Mutating a minibinder against a MarR family regulator

The target is a DNA-binding MarR family transcriptional regulator from Actinomycetes, possibly a single domain of it. Its site is mostly helical, with hydrophobic patches, charged side chains and a few loop residues.

Target sequence: MRASRAFSAIIAASVAEAGDAVSPPQLRALVLIATWPEVNAVTIASALGLHPSSATRLCDRLVESGLVERAESPSDRRRVVLTLTDDGVALVGSVMGHRRAALVDILGRMSASDVEMLTAALTAFTDAAEEPHEGVSVAPW

The starting design is an 86-residue minibinder that meets the site with two helices and their connecting loop: DEEEDEEDEEEMRKKLKKDKRKYLRVIEKFLKVARKEYGPDSEAYREEFSNLFMMLELMMVLKEMRLKKKIKKKRKKRRKKKKKKN

Predicted starting complex, target first:
Amino acid sequence: MRASRAFSAIIAASVAEAGDAVSPPQLRALVLIATWPEVNAVTIASALGLHPSSATRLCDRLVESGLVERAESPSDRRRVVLTLTDDGVALVGSVMGHRRAALVDILGRMSASDVEMLTAALTAFTDAAEEPHEGVSVAPW
Amino acid sequence: DEEEDEEDEEEMRKKLKKDKRKYLRVIEKFLKVARKEYGPDSEAYREEFSNLFMMLELMMVLKEMRLKKKIKKKRKKRRKKKKKKN
């Protein structure tokens, strides 16, 4: 509960850093493109819960704004992926950099042993959540 | 020396990239569940989306800090060996 509130406060401050340059759905799409490999309009639709036409319109707006461009997938030249332009990288970099700096500041106020315990616990949780041998593959978006 | 430092940094980048891929697979699973549970156009889903990305950043920062400490220790050992030889 307290960790979620700390995250919410950091997110709010970083959104203020982005100002009015993008809408909340646009920022979520940009963060997705910056974070996941080979994001396309289908990925955006799935991750944001949009109809395909709405996801296409969102992507078109990001391209028109000069924040995103379309390119061929490195793994399959028949597929189109979204990449950030230099302007897109700068905007997302400002938001994500602010978030990272806030996290580093919080971790710096913790003891070294507490930081190590947190790392181990989150690693163990992530390993358990992956469930590689249950036959569940990495879900497409 | 600088060649060994470059090798250490490349090894760190490789480990961080591998860990990030693992975390992203887990986040995809959680987002899929959250969309079903809350509906994608809900405040609860938007909060979960944002919180999962914050968790990703936290995990990456923690792993980077651990690896940097490991490299610092390794470099300290190498400096002691060089002083002993000299």
């Amino acid at each position: 509960m307290r960790a979620s509130r700390a995250f919410s406060a950091i997110i709010a401050a970083s959104v203020a850093e982005a100002g009015d340059a993008v809408s909340p759905p646009q920022l979520r799409a940009l963060v997705l493109i910056a974070t996941w490999p080979e994001v396309n309009a289908v990925t955006i639709a799935s991750a944001l819960g949009l109809h395909p036409s709405s996801a296409t319109r969102l992507c078109d707006r990001l391209v028109e704004s000069g924040l995103v461009e379309r390119a061929e997938s490195p793994s399959d030249r028949r597929r189109v992926v979204l990449t950030l332009t230099d302007d897109g990288v700068a905007l997302v970099g400002s938001v994500m950099g602010h978030r990272r700096a806030a996290l580093v500041d919080i971790l710096g106020r913790m003891s070294a042993s507490d930081v190590e315990m947190l790392t181990a616990a989150l690693t163990a949780f992530t390993d358990a959540a992956e469930e590689p041998h249950e036959g569940v593959s990495v879900a497409p978006w | 020396d600088e060649e060994e430092d470059e090798e250490d940094e490349e090894e760190m980048r490789k480990k961080l990239k591998k860990d990030k891929r693992k975390y992203l697979r887990v986040i995809e699973k959680f987002l899929k569940v959250a969309r079903k549970e809350y509906g994608p156009d809900s405040e609860a889903y938007r909060e979960e989306f944002s919180n999962l990305f914050m968790m990703l950043e936290l995990m990456m920062v923690l792993k980077e800090m651990r690896l940097k400490k490991k490299i610092k220790k390794k470099r300290k050992k190498r400096r002691k060996k060089k002083k002993k030889k000299n």

All structures and binding outcomes here are computed predictions, with no experiment behind them. Each step mutates the binder and is compared with the current lead, initially the starting design.

Step 1. Following L24F and R35E, both in the first helix, the target is predicted to be bound far worse. L24 lies against target T35 and W36, whereas F24 meets W36 and P37. Position 35 only grazes the target with either charge. Binder I27 and E28 lose their packing and hydrogen bond, respectively, with target W36, so the larger ring may disturb its neighbours. The starting design stays.

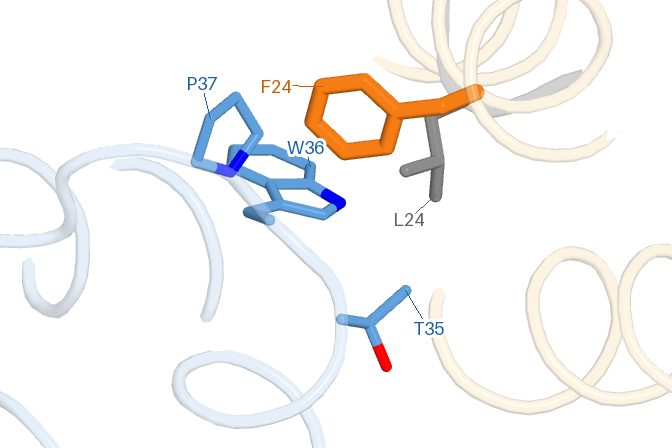
L24F beside target T35, W36 and P37, with the old side chain gray, the new one orange and target residues blue. Dashes in these pictures mark polar contacts in a single prediction; the text counts only contacts that most of the models share.

Step 2. Upon I27M and M54L, the complex is predicted to form about as readily. M27 keeps the isoleucine's contact with target W36. In the second helix, L54 covers the same target residues as methionine: F7, I10, I11, R99 and L103. Both positions seem to accept another aliphatic side chain of similar size. Neither mutation is kept.

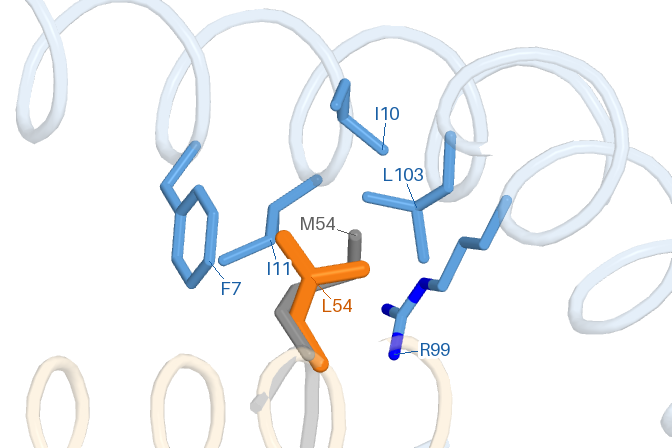
M54L among target F7, I10, I11, R99 and L103.

Step 3. R25L, E28Y and L62Y together are likely very detrimental to predicted binding. They remove R25's salt bridge to target E130, replace E28, which hydrogen-bonds to target W36, and put a large ring where L62 meets target L107, L118 and T119. The mutant cannot be placed reliably on the target, so its contacts are unknown and no one mutation can be blamed. All are dropped.

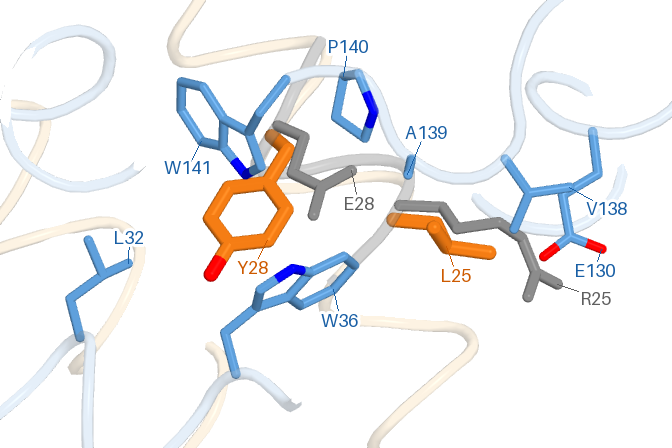
E28Y and R25L with target W36, E130 and W141.

Step 4. Following Y45F and S50D, in the second helix, the target is predicted to be bound better. Y45 hydrogen-bonds to the backbone of target A47; F45 gives this up but lies across A47, L48 and G49. Where S50 only brushes target I11, D50 packs against it and forms a salt bridge with target R28. Binder D41 also gains a backbone hydrogen bond to target G49. Broader packing and charge pairing may both contribute. This design becomes the current lead.

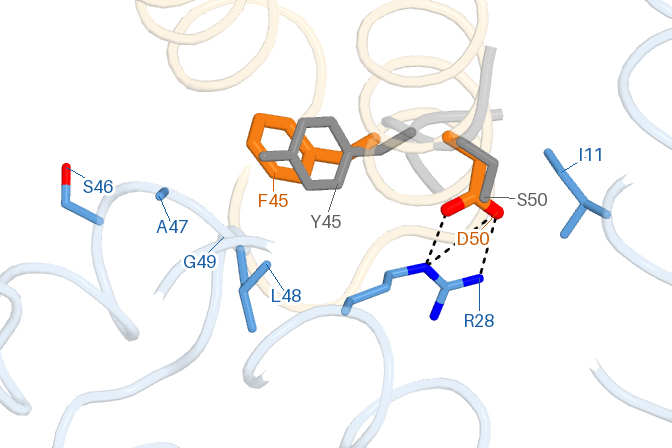
Y45F and S50D with target I11, R28, A47, L48 and G49.

Step 5. Upon F45M, M55F and L56A, the modelled complex forms about as readily. M45 retains target A47 and G49 but loses L48, while F55 retains target L122 but loses F7. Position 56 has no lasting contact either way. New packing elsewhere, including binder F49 on target L32, may offset the losses. The current lead stands.

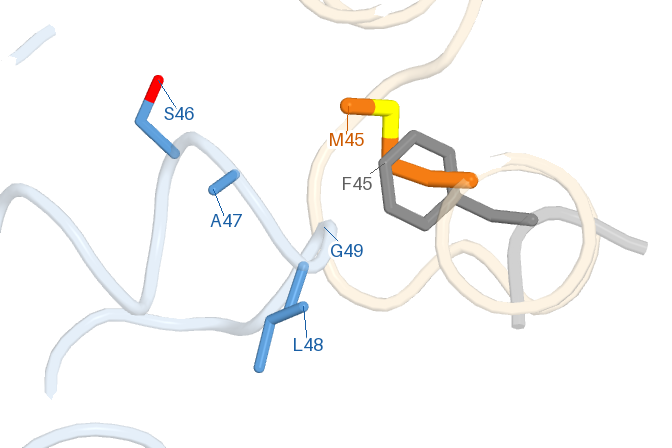
F45M beside target A47, L48 and G49.

Step 6. E28K with E57N is likely neutral for predicted binding. K28 still rests on target W36 and adds W141. E57 packs on target M96 and L103 and pairs with R100, whereas the shorter, uncharged N57 hardly reaches the surface. That salt bridge appears dispensable, perhaps because binder E64 also pairs with R100. The pair is not adopted.

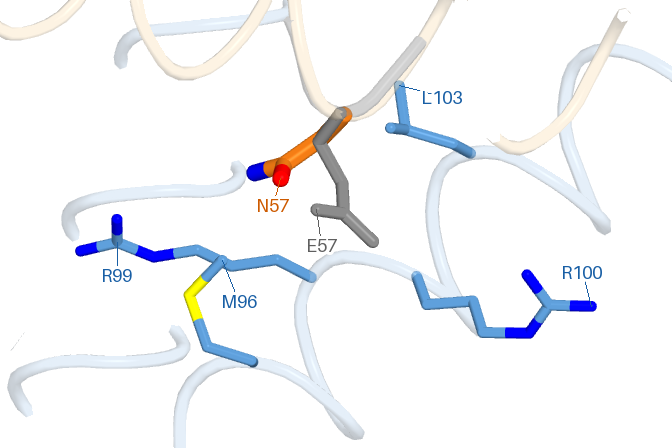
E57N near target M96, R99, R100 and L103.

Step 7. Following K22S, L24D and L62F, the target is expected to be bound far worse. Serine replaces a lysine that packs on target T126 and E130 and pairs with D127. Aspartate brings a charge to the position beside target W36, and position 62 again receives a ring. No dependable bound structure emerges to separate these effects, and the mutant is discarded.

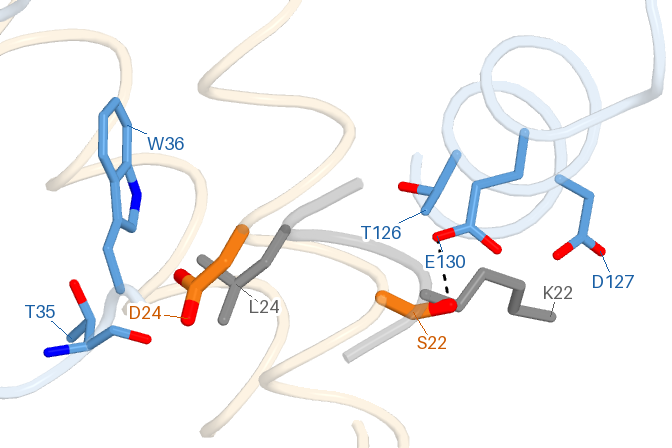
K22S and L24D with target W36, T126, D127 and E130.

Step 8. Upon L24N, D41Q and N51Q, the complex is predicted to form about as readily. N24 keeps contact with target W36 and adds hydrogen bonds to it and to the T35 backbone. Q51 reaches farther than asparagine, packing on target S4 and F7 and hydrogen-bonding to S8 and the S4 backbone. In the binder's loop, Q41 loses the backbone bond to target G49. Gains and losses may cancel, and the current lead is unchanged.

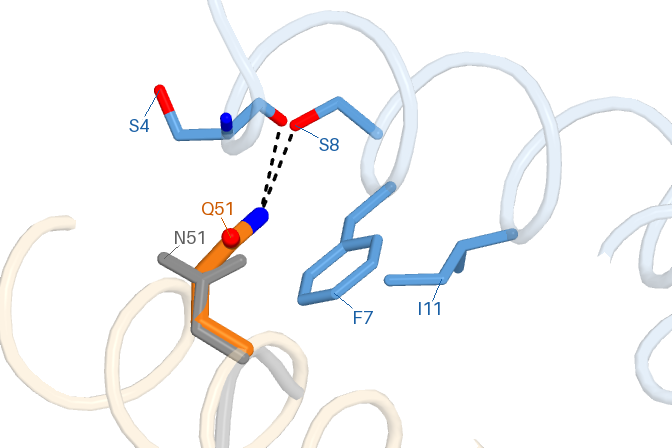
N51Q near target S4, F7 and S8.

Step 9. L24Q, D50S and F53L are likely neutral overall for predicted binding. Q24 packs on target W36 and hydrogen-bonds to the T35 backbone. L53 meets target V31 and W36 as phenylalanine does, suggesting that a ring is unnecessary there. S50 gives up the salt bridge to target R28, but binder E43 forms one instead, which may compensate. Nothing is carried forward.

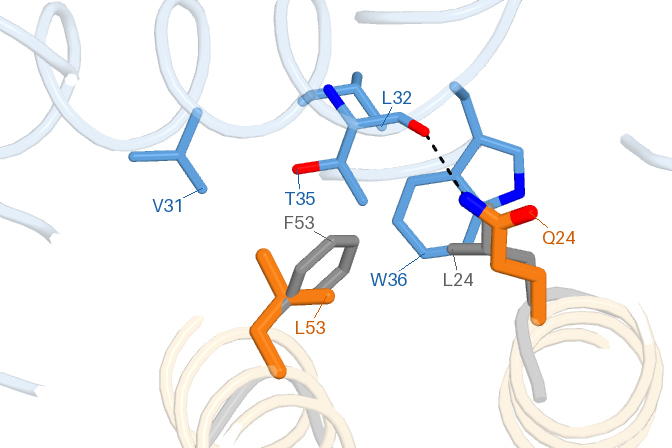
F53L and L24Q with target V31, T35 and W36.

Step 10. Following K22I and L62M, the target is predicted to be bound worse. I22 keeps contact with target E130 but loses T126 and the salt bridge to D127. M62 meets the same target residues as leucine, although nearby binder L58 slips off target L122. Either the missing charge or an altered hydrophobic fit could be responsible. The current lead remains.

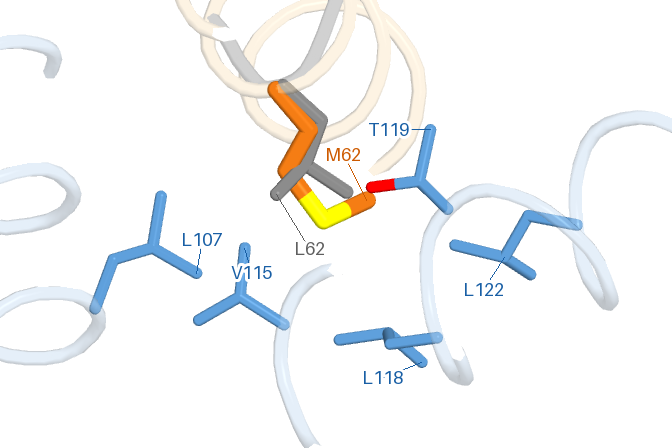
L62M among target L107, L118, T119 and L122.

Step 11. Upon L24Y and V61S, the modelled complex forms much less readily. Y24 extends from target W36 onto T35 and P37, while the small, polar S61 largely loses valine's packing on target R100. That loss may matter, but as in step 1, a ring at position 24 accompanies a large drop, even with broader contact. Both mutations are dropped.

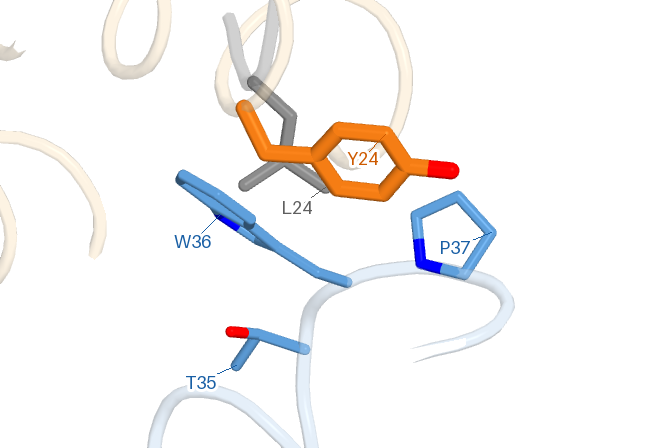
L24Y beside target T35, W36 and P37.

Step 12. N51Q, F53M and E57N together are likely beneficial for predicted binding. Q51 turns a glancing contact into hydrogen bonds with target S4 and S8 and packing on S4 and F7. M53 keeps target V31 and W36, while N57 gives up the salt bridge to target R100. Elsewhere, binder E43 pairs with target R28, and binder E28 regains its hydrogen bond to target W36. N51Q and E57N each appeared in a neutral step, so the gain may depend on the combination. All three enter the current lead.

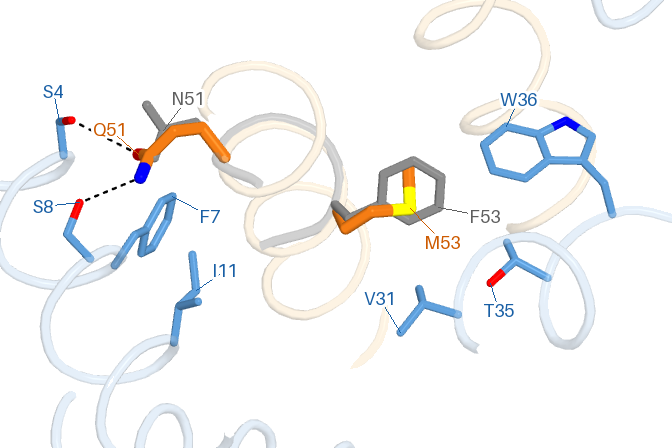
F53M and N51Q with target S4, F7, S8, V31 and W36.

Step 13. Following I27N and L62I, the target is expected to be bound worse. Polar N27 loses isoleucine's packing on target W36. I62 still meets target L107, L118 and T119, though its branching may fit them differently. Binder M53 also loses target V31. The costs cannot be separated, and neither mutation is kept.

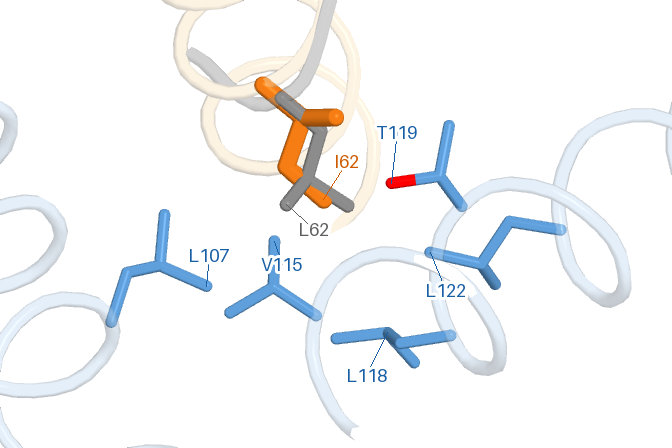
L62I among target L107, L118 and T119.

Step 14. Upon K32R, F49L and R66Y, the complex is predicted to form about as readily. R32 leaves target W141. L49 keeps only L32 of the phenylalanine's target partners, R28, L32, W36 and L48. Y66 loses both the salt bridge to target E116 and packing on T119. A little new packing appears elsewhere, but the contacts do not explain the tolerance. The current lead stays.

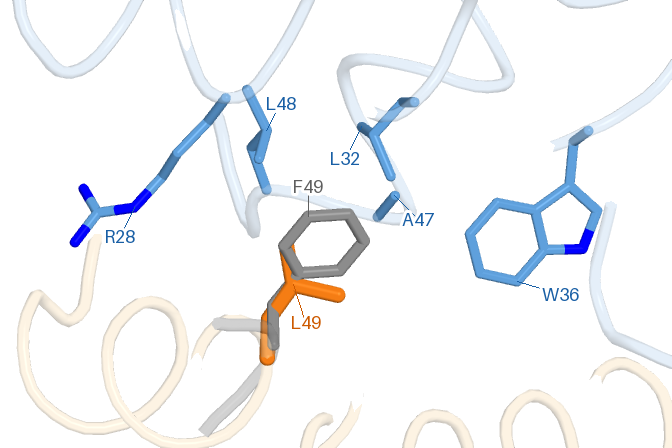
F49L near target R28, L32, W36 and L48.

Step 15. R35K with F49Y is likely neutral for predicted binding. K35 preserves arginine's hydrogen bonds to target S46. Y49 keeps packing on target R28 and L48 and adds a hydrogen bond to the R28 backbone, but loses L32 and W36. Position 49 seems to accommodate several large side chains. The pair is set aside.

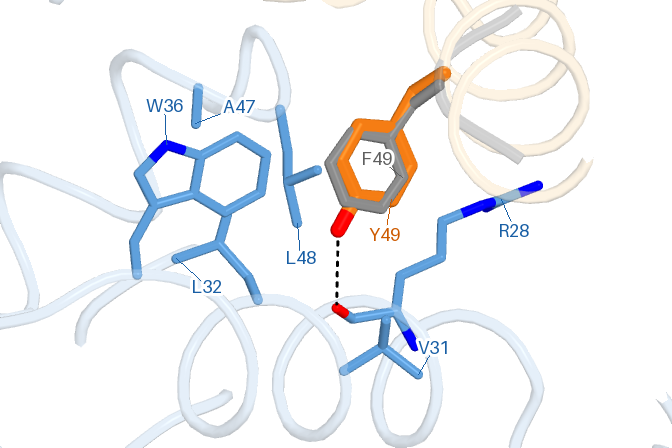
F49Y near target R28, L32, W36 and L48.

Step 16. Following M54F and M65W, the target is predicted to be bound far worse. F54 keeps target F7, I10, I11 and L103 but loses R99. W65 packs on target A112, V115 and E116, where methionine hardly meets the surface. Binder Q51 loses its hydrogen bond to target S4, and binder F49 leaves target W36. The added bulk may shift the second helix, though neither ring is tested alone. Both are dropped.

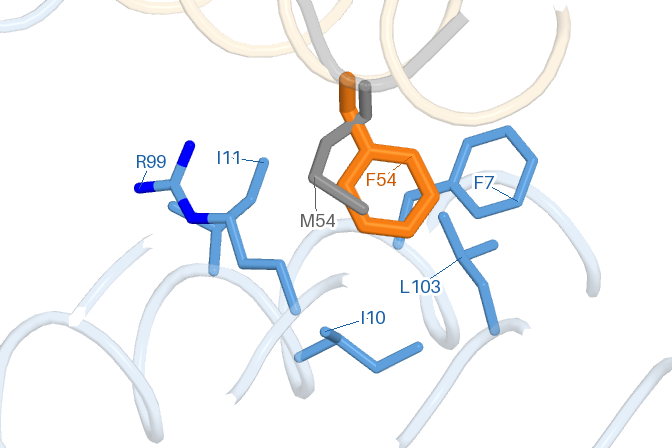
M54F among target F7, I10, I11, R99 and L103.

Step 17. Upon E28K and D41G, the modelled complex forms about as readily. K28 still packs on target W36 but loses the hydrogen bond to it and the contact with P140. G41 keeps the bond to target G49, which needs only backbone atoms. As in step 6, reversing the charge at position 28 appears tolerated. The current lead is retained.

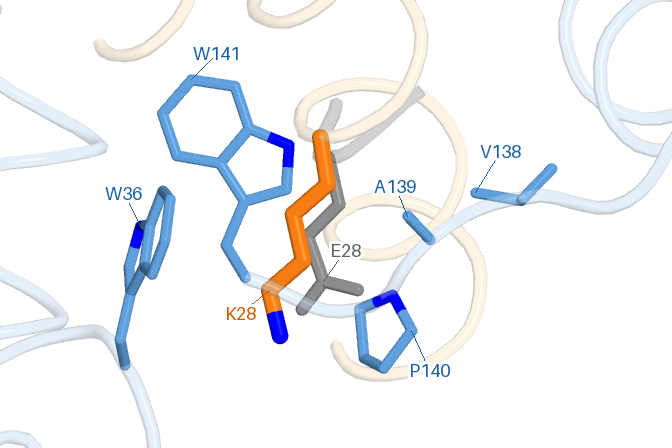
E28K near target W36, P140 and W141.

The best design comes from step 12. It carries Y45F, S50D, N51Q, F53M and E57N, and is predicted to bind better than the starting design, with a confidently modelled interface.

Final sequence: DEEEDEEDEEEMRKKLKKDKRKYLRVIEKFLKVARKEYGPDSEAFREEFDQLMMMLNLMMVLKEMRLKKKIKKKRKKRRKKKKKKN

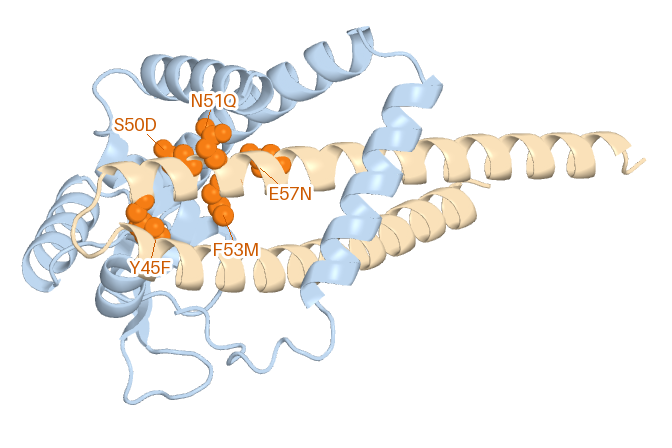
The final complex, with the target pale blue, the binder pale orange and side chains that differ from the start as orange spheres.

The predictions favor a second helix that lays aliphatic side chains along the target's hydrophobic surface. Binder position 54 takes methionine or leucine against target F7, I10, I11 and L103, while binder M55, L58, M59 and L62 cover the patch around target L107, L118 and L122. Leucine is the safest choice at 62, since every replacement comes with weaker predicted binding, though always alongside other mutations. Binder positions 45, 49 and 53 suit sizeable, mainly nonpolar side chains against target V31, L32, W36 and A47 to G49.

Around this core, the predictions favor an acid at binder 43 or 50 to pair with target R28, glutamine at 51 for target S4 and S8, and lysine at 22 for target D127. Beside target W36, binder 24 accepts leucine or a neutral amide, and 27 isoleucine or methionine. The salt bridges from binder 57 and 66 appear dispensable.

On the evidence of combined mutations, the models argue against aromatic rings at binder 24, 54, 62 and 65, aspartate at 24, and small polar residues at 22, 27 and 61. Broader contact from a bulkier side chain does not by itself mean better predicted binding.